Serial substitutions in a nanobody against a gamma-glutamylcyclotransferase family protein

The target was a gamma-glutamylcyclotransferase family protein from Solidesulfovibrio, and the binder was a nanobody. Both chains are numbered sequentially, without antibody numbering.

Target sequence: MVLLYNFFARKRAAESAEGQPGQAGPEATAAGDGSSHVFVYGTLRRGFSNHRFLAGARFVGPGRTVDAHGLYLEAGIPYLAAGEGRYPVIGEVYAVDAAILASLDELEEHPRVYTRRPALIVLGDGRRLTAWVYFANEPQGAPLASGDFADAGGVSSKSGPANSEDNAPD

Starting nanobody sequence: QVQLVESGGALVQPGGSLRLSCAASGFTVSDHIMRWYRQAPGKEREWVAGMRPGRSIKSYEDSVKGRFTISRDDARNTVYLQMNSLKPEDTAVYYCNVFLLQHYWGQGTQVTVSS

This is the structural model for those sequences.
């Protein structure tokens, strides 16, 4: 990880901070246009119930965590358990402004239920970047066999406000 | 239309109990994070308790842990706050809340704890 991070220091003007191995400071999540990168792995992904919270965000690309973690499922809600070594976690990266990031913190109840921390992500095109990731403080439910929430059949079954996107297909 | 209507607030003596109710319409309570807040006179509104979708995560502000219990009745689309061992410092207007791209609030229900 540290070697790969230094190898990909191509974004040093926007992501120049160095931290502990496998972690970076908050500035490292900057997207270079005044927004931050966020990696989403659950109900915020395209086709899932909370994706509407990313309305107005720029889609950067599909990706996965560089480090291996654990993913748990309770009542259709995924819980990312840091550092369990099971698999890379599959998801999507978005560039979000401060207002969207604050809205995500409210949704995830940061820091009471999930703690938002920087993590290295490898995109589907092979680029690497640091993004905010919501790690569960106390993972709930049954462990998933894979790091891809979509494999658990986590399609939304809720009925929200009339202007909600909660019934959208994948 | 999203609506939250709180009820059950009353005057009680210290050590007493109350159950607050929050009837919701326009959305399904079991699909969203439901929260209780309170606001004492002259103070800012503060978070008290929260309940996430499913039944596994309930969270509480430190001063109410062990005394308050959040729960819900999915058939009635209603959220509850059971308040036991009430203290004078629990005196406040209690608000039900849901976050659906913005915060929605009820009108509040007054709880007064005094001897």
């Amino acid at each position: 990880m540290v070697l790969l991070y230094n190898f990909f220091a191509r974004k040093r003007a926007a992501e120049s901070a160095e931290g502990q191995p496998g972690q970076a400071g908050p500035e490292a999540t900057a997207a270079g246009d005044g927004s931050s990168h966020v990696f989403v792995y659950g109900t915020l992904r395209r086709g899932f119930s909370n994706h509407r919270f990313l309305a107005g965000a720029r889609f950067v690309g599909p990706g996965r965590t560089v480090d291996a973690h654990g993913l748990y499922l309770e009542a259709g809600i995924p819980y990312l358990a840091a550092g369990e070594g099971r698999y890379p976690v599959i998801g999507e990266v978005y560039a979000v402004d401060a207002a969207i990031l604050a809205s995500l913190d409210e949704l995830e109840e940061h820091p009471r239920v999930y703690t938002r921390r920087p993590a290295l992500i490898v995109l589907g095109d092979g680029r690497r970047l640091t993004a905010w990731v919501y790690f569960a403080n106390e993972p709930q439910g049954a462990p998933l066999a894979s790091g891809d929430f979509a494999d658990a059949g986590g399609v939304s079954s809720k009925s929200g406000p009339a202007n909600s996107e909660d019934n959208a297909p994948d | 239309q999203v609506q939250l209507v709180e009820s059950g607030g009353a005057l009680v003596q210290p050590g007493g109990s109350l159950r607050l109710s929050c009837a919701a319409s326009g959305f399904t309570v079991s699909d969203h994070i439901m929260r209780w807040y309170r606001q004492a006179p002259g103070k800012e509104r503060e978070w008290v308790a929260g309940m996430r979708p499913g039944r596994s995560i309930k969270s509480y502000e430190d001063s109410v842990k062990g005394r308050f219990t959040i729960s819900r009745d999915d058939a009635r689309n209603t959220v509850y706050l059971q308040m036991n061992s009430l203290k004078p410092e629990d005196t406040a207007v209690y608000y039900c809340n849901v976050f659906l791209l913005q915060h929605y609030w009820g009108q509040g229900t007054q709880v007064t704890v005094s001897s």

All structures and binding outcomes reported here were computed; none was measured.

1. It was R52→A, in CDR2 of the nanobody, that was evaluated first, and the resulting binder was predicted to be looser than the parent, here the starting design. Neither version was placed on the target with confidence, so no contact can account for the result. The substitution replaced a long, positively charged side chain with a small, uncharged one. Lost charge may have mattered, since the target is rich in glutamates. The parent was retained.

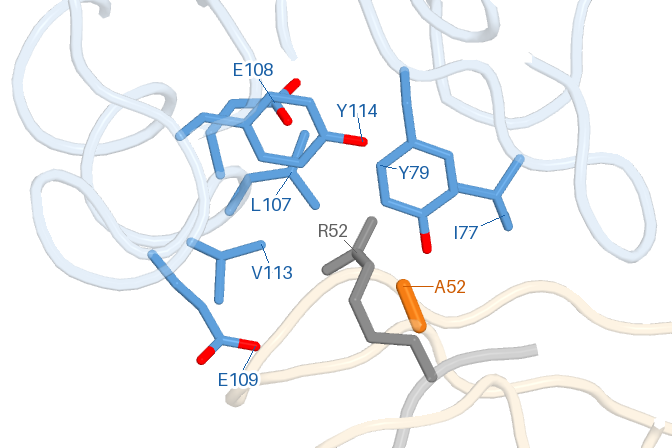
Close-up of R52→A, with the old side chain in gray, the new one in orange and target residues I77, Y79, L107, E108, E109, V113 and Y114 in blue. Only one of the repeated predictions is pictured each time, with dashes for its possible hydrogen bonds; only those that persist from model to model count as bonds in the text.

2. Following I33→L/G54→P/L100→I, in CDR1, CDR2 and CDR3 respectively, predicted binding to the target was reduced. Two of these substitutions exchanged one aliphatic side chain for another, while the third put a rigid proline in place of glycine. The placement was again uncertain before and after, so the contacts do not explain the loss, and it cannot be assigned to any one of the three. The parent was unchanged.

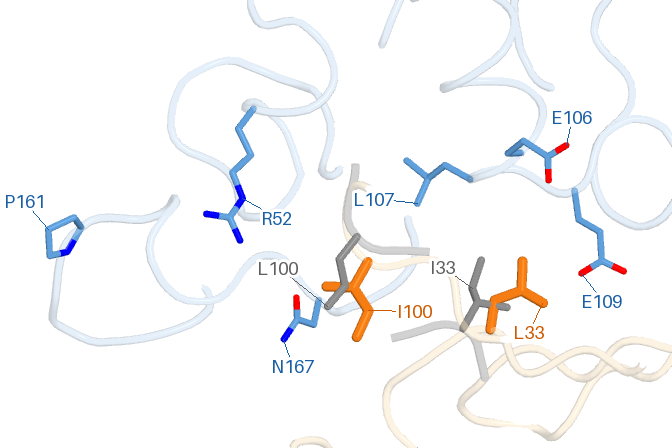
Close-up of I33→L and L100→I, with target residues R52, E106, L107, E109, P161 and N167.

3. The effect of I33→S on binding was predicted to be strongly favorable. In the parent, I33 of CDR1 had no reliable placement. In the variant, S33 formed a hydrogen bond to target E109. A plausible reason is that serine offers a small polar group to a charged glutamate, which isoleucine cannot do. This variant became the new parent.

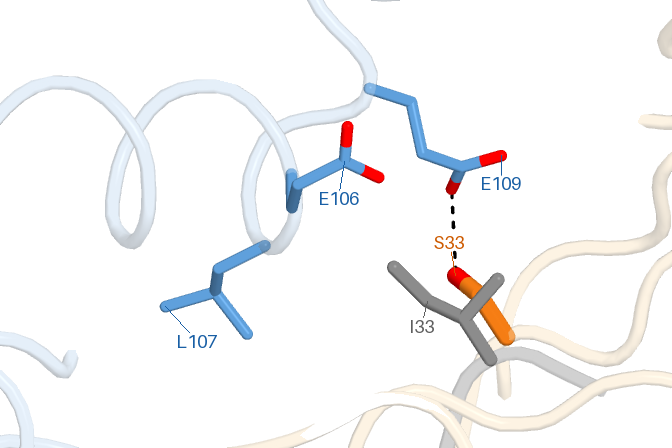
Close-up of I33→S, with target residues E106, L107 and E109.

4. H103→F, in CDR3, was tried next; binding to the target dropped sharply, per model. In the parent, H103 both hydrogen-bonded to target E106 and packed against it. The phenylalanine variant had no reliable placement, so its own contacts are unknown. Phenylalanine keeps an aromatic ring but cannot form the side-chain hydrogen bond, which probably contributed to the loss. The parent was retained.

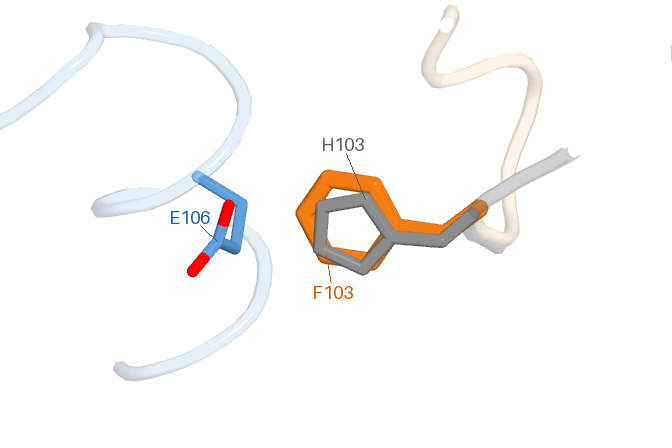
Close-up of H103→F, laid onto the earlier design's pose, with target residue E106.

5. With P53→S/R55→K/Y104→R, the binder was predicted to hold the target far less firmly. In the parent, P53 and R55 of CDR2 made only marginal contact, with target A75 and E74 respectively, and Y104 of CDR3 had no lasting contact at all. None of the three new side chains could be placed dependably. Such slight contacts do not explain so large a loss, and the trial does not show which substitution caused it. The parent stood.

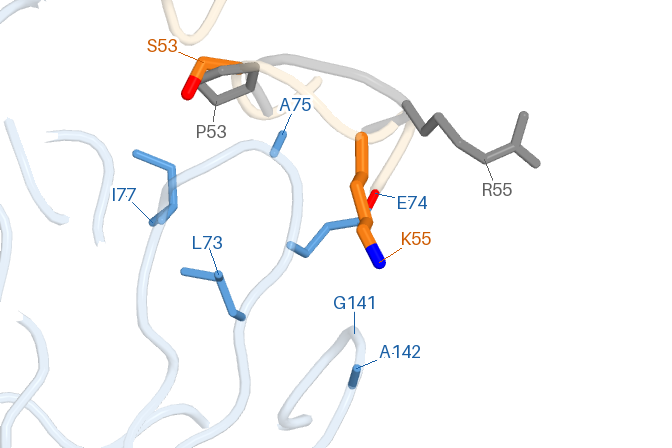
Close-up of P53→S and R55→K, laid onto the earlier design's pose, with target residues L73, E74, A75, I77, G141 and A142.

6. It was L101→W, in CDR3, that was evaluated, and the resulting binder was predicted to be much looser than the parent. L101 had packed against target R52 and F53, giving the nanobody a hydrophobic contact there. The tryptophan variant lost a dependable placement. Tryptophan is also hydrophobic, so its greater bulk is the likelier problem, although no new contact was available to confirm this. The parent was kept.

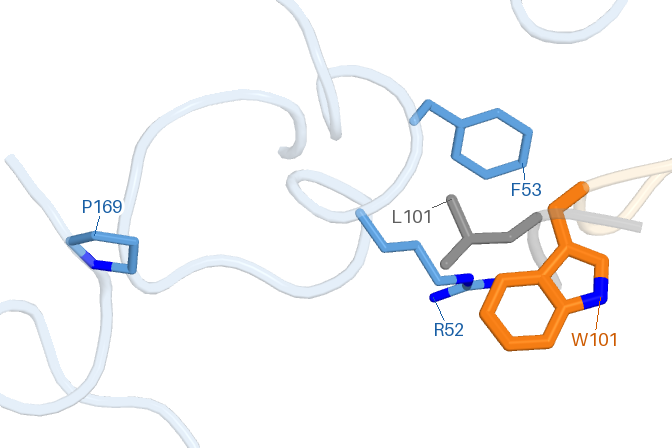
Close-up of L101→W, with target residues R52, F53 and P169.

7. Following R52→W, predicted binding to the target was greatly reduced. In the parent, the nanobody's R52 hydrogen-bonded to target Y79, formed a salt bridge with target E109 and packed against target V113. Tryptophan had no trustworthy placement in its stead. It can pack, but it carries no positive charge with which to pair with E109, a likely reason for the loss. The parent was unchanged.

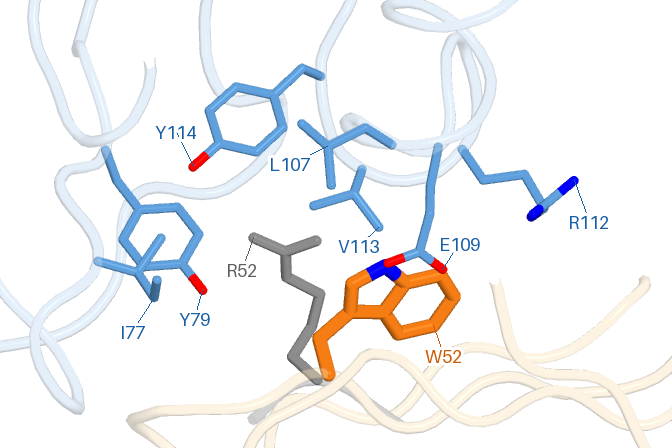
Close-up of R52→W, laid onto the earlier design's pose, with target residues I77, Y79, L107, E109, R112, V113 and Y114.

8. The effect of S33→Y on binding was predicted to be severely detrimental. The parent's S33 hydrogen-bonded to target E109, whereas the tyrosine could not be placed with confidence. Tyrosine also has a hydroxyl group, so polarity alone does not distinguish the two; its much larger side chain may not have been accommodated. The parent was retained.

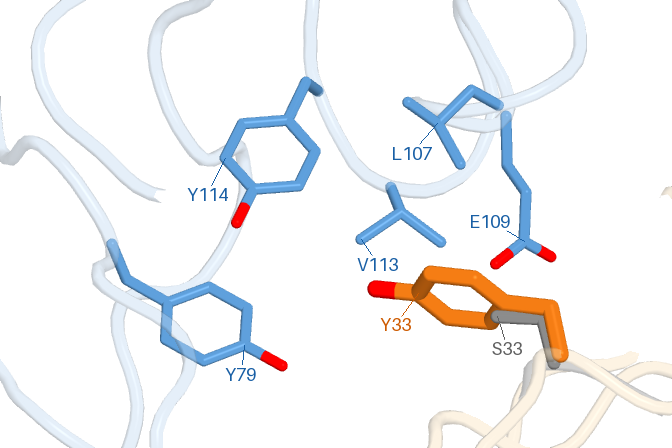
Close-up of S33→Y, laid onto the earlier design's pose, with target residues Y79, L107, E109, V113 and Y114.

9. G26→N/Q102→L/H103→K was tried; binding to the target dropped sharply, per model. Of the three parent residues, only H103 had a lasting target contact, hydrogen-bonding to and packing against E106. G26, in CDR1, and Q102, in CDR3, had none. The variant's placement was unreliable. Lysine's positive charge might have been expected to suit E106, so charge alone offers no explanation, and the three effects remain unseparated. The parent stood.

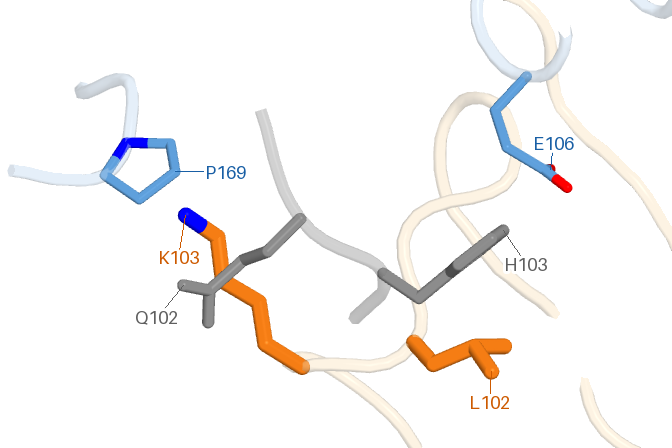
Close-up of H103→K and Q102→L, laid onto the earlier design's pose, with target residues E106 and P169.

10. With F27→K/H32→R/I57→L, the binder was predicted to hold the target less firmly. F27 of CDR1 had no lasting contact, and neither did K27. H32, also in CDR1, had only grazed target D166, while R32 hydrogen-bonded to target N50. In CDR2, I57 had packed against target Y79 and Q140; L57 packed against V113 and Q140. The pose shifted, and S56 gained a hydrogen bond to Q140. These gains do not explain the poorer result, and no single substitution can be blamed. The parent was kept.

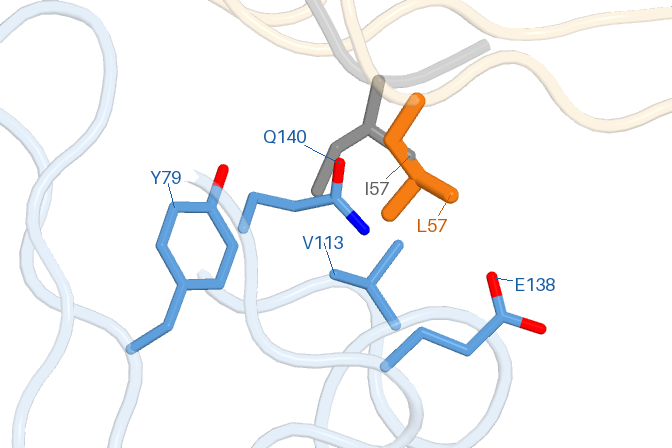
Close-up of I57→L, with target residues Y79, V113, E138 and Q140.

11. It was V29→I, in CDR1, that was evaluated, and the resulting binder was predicted to be tighter than the parent. Neither V29 nor I29 had a lasting target contact. The pose nevertheless shifted, and the nanobody's R52 gained a hydrogen bond to the backbone of target L107. The slightly larger aliphatic side chain may therefore have acted indirectly. This variant became the new parent.

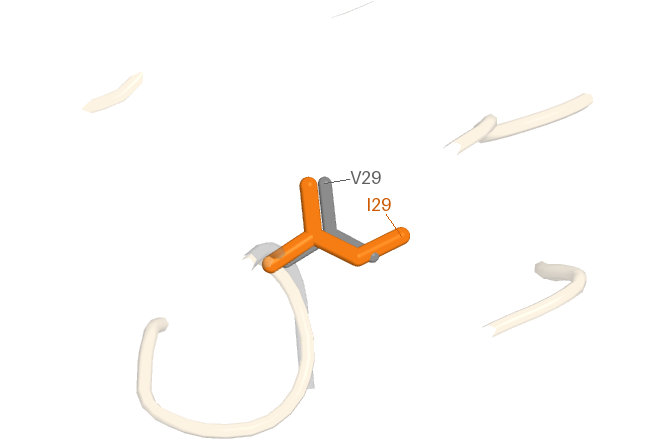
Close-up of V29→I, with the old binder laid onto the new pose and no target residue near enough to be drawn.

12. Following R52→Y, predicted binding to the target was greatly reduced. The parent's R52 hydrogen-bonded to target Y79, Y114 and the backbone of L107, paired with E109 in a salt bridge and packed against V113. Y52 instead packed against I77, E109, V113 and Y114 and hydrogen-bonded to E108. The pose shifted: S33 gained packing against E109, but F99 lost its packing against L107. The uncharged tyrosine could not replace the salt bridge, which probably outweighed its added packing. The parent was retained.

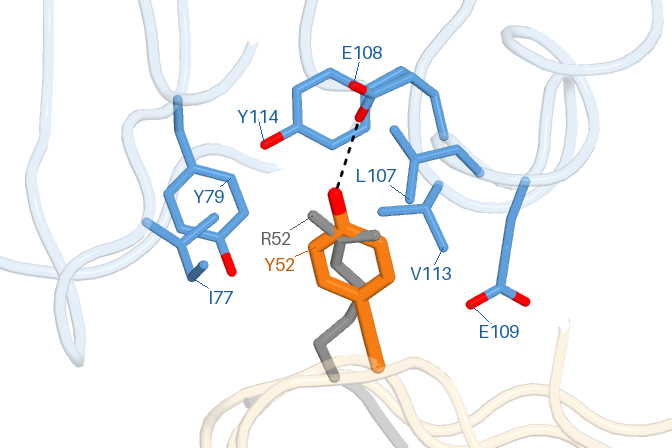
Close-up of R52→Y, with target residues I77, Y79, L107, E108, E109, V113 and Y114.

13. The effect of K58→D on binding was predicted to be detrimental. This CDR2 position had no lasting target contact before or after the substitution. The pose shifted, however, and two contacts elsewhere disappeared: the hydrogen bond from R52 to the backbone of target L107, and the packing of S56 against target Q140. Reversing a positive charge may have been unfavorable against a glutamate-rich surface. The parent was unchanged.

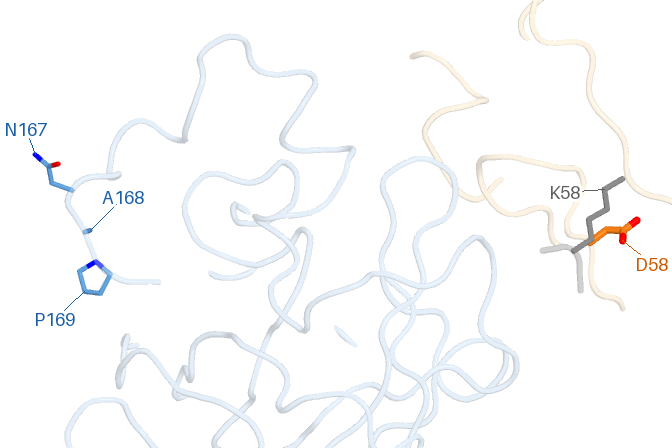
Close-up of K58→D, with target residues N167, A168 and P169.

14. D31→P/L100→M/Q102→E was tried; binding to the target rose, per model. Position 31, in CDR1, and position 102, in CDR3, had no lasting target contact in either version. L100 had lightly touched target R52 and F53, and M100 did the same. S56 lost its packing against Q140. The contacts do not explain the improvement, nor do they show which substitution produced it. The triple variant became the new parent.

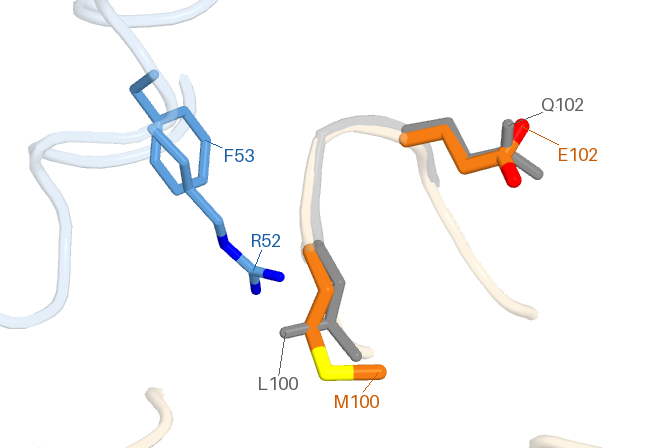
Close-up of L100→M and Q102→E, with target residues R52 and F53.

15. With M100→F, the binder was predicted to hold the target about as firmly as before. M100 had made only light contact with target R52 and F53, whereas F100 packed against F53, A168 and P169 in a shifted pose. The larger aromatic side chain thus gained hydrophobic contact without a predicted gain in binding; the shift may have offset it. The parent was kept.

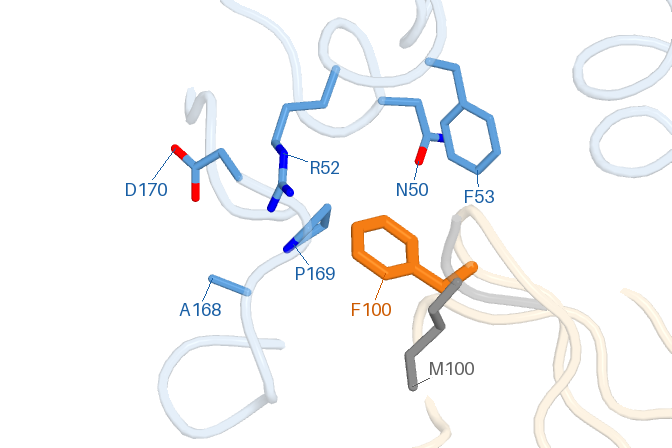
Close-up of M100→F, with the old binder laid onto the new pose and target residues N50, R52, F53, A168, P169 and D170.

16. It was R35→V, in CDR1, that was evaluated, and the resulting binder was predicted to be much looser than the parent. R35 had formed salt bridges with target E106 and E109, hydrogen-bonded to the backbone of E106 and packed against E109, despite lying near the like-charged target R112. The valine variant had no dependable placement. Valine can supply neither the positive charge nor the side-chain hydrogen bond, a likely reason for the loss. The parent was retained.

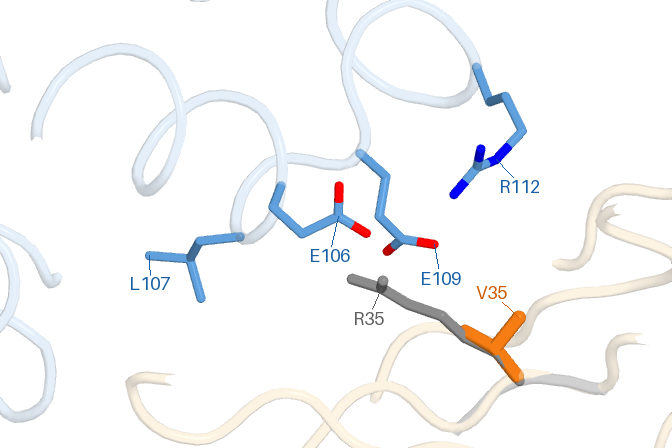
Close-up of R35→V, laid onto the earlier design's pose, with target residues E106, L107, E109 and R112.

The best design overall was therefore the parent from trial 14, carrying V29→I, D31→P, I33→S, L100→M and Q102→E relative to the start. It was predicted to bind far more tightly than the starting nanobody, with a confidently modelled interface.

Final nanobody sequence: QVQLVESGGALVQPGGSLRLSCAASGFTISPHSMRWYRQAPGKEREWVAGMRPGRSIKSYEDSVKGRFTISRDDARNTVYLQMNSLKPEDTAVYYCNVFMLEHYWGQGTQVTVSS

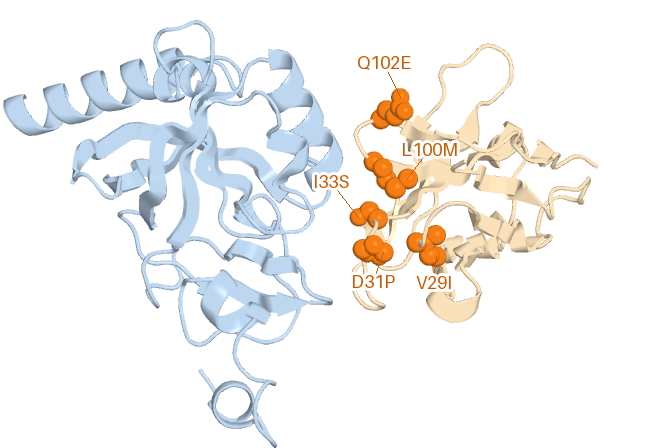
The whole final complex, with the target in pale blue, the nanobody in pale orange and the side chains that differ from the start shown as orange spheres.

The predictions favor a binder that answers the target's acidic patch with positive charge. R35 and R52 carried that role, with salt bridges to E109 from both and to E106 from R35. Valine at 35 and tryptophan or tyrosine at 52 were all predicted to be much worse, so uncharged replacements are best avoided there. Position 33 favored small, polar serine beside E109; isoleucine lacked the polar group, and tyrosine was probably too large.

In CDR3, H103 met E106 through a hydrogen bond and packing. Phenylalanine was unfavorable there, while the case against lysine is less certain because it was tested with two other substitutions. L101 packed against target R52 and F53, where leucine was favored over bulkier tryptophan. F99 added hydrophobic packing against F53 and L107 but was never varied. Position 100 tolerated methionine or phenylalanine about equally.

In CDR2, I57 packed against E74, Y79 and Q140, and P53 against I77; both were changed only in combinations, so their individual needs remain unsettled. Residues without direct contact also mattered in the model: isoleucine was favored at 29, and a negative charge at 58 was not. The benefit of the joint changes at 31, 100 and 102 cannot be divided among them.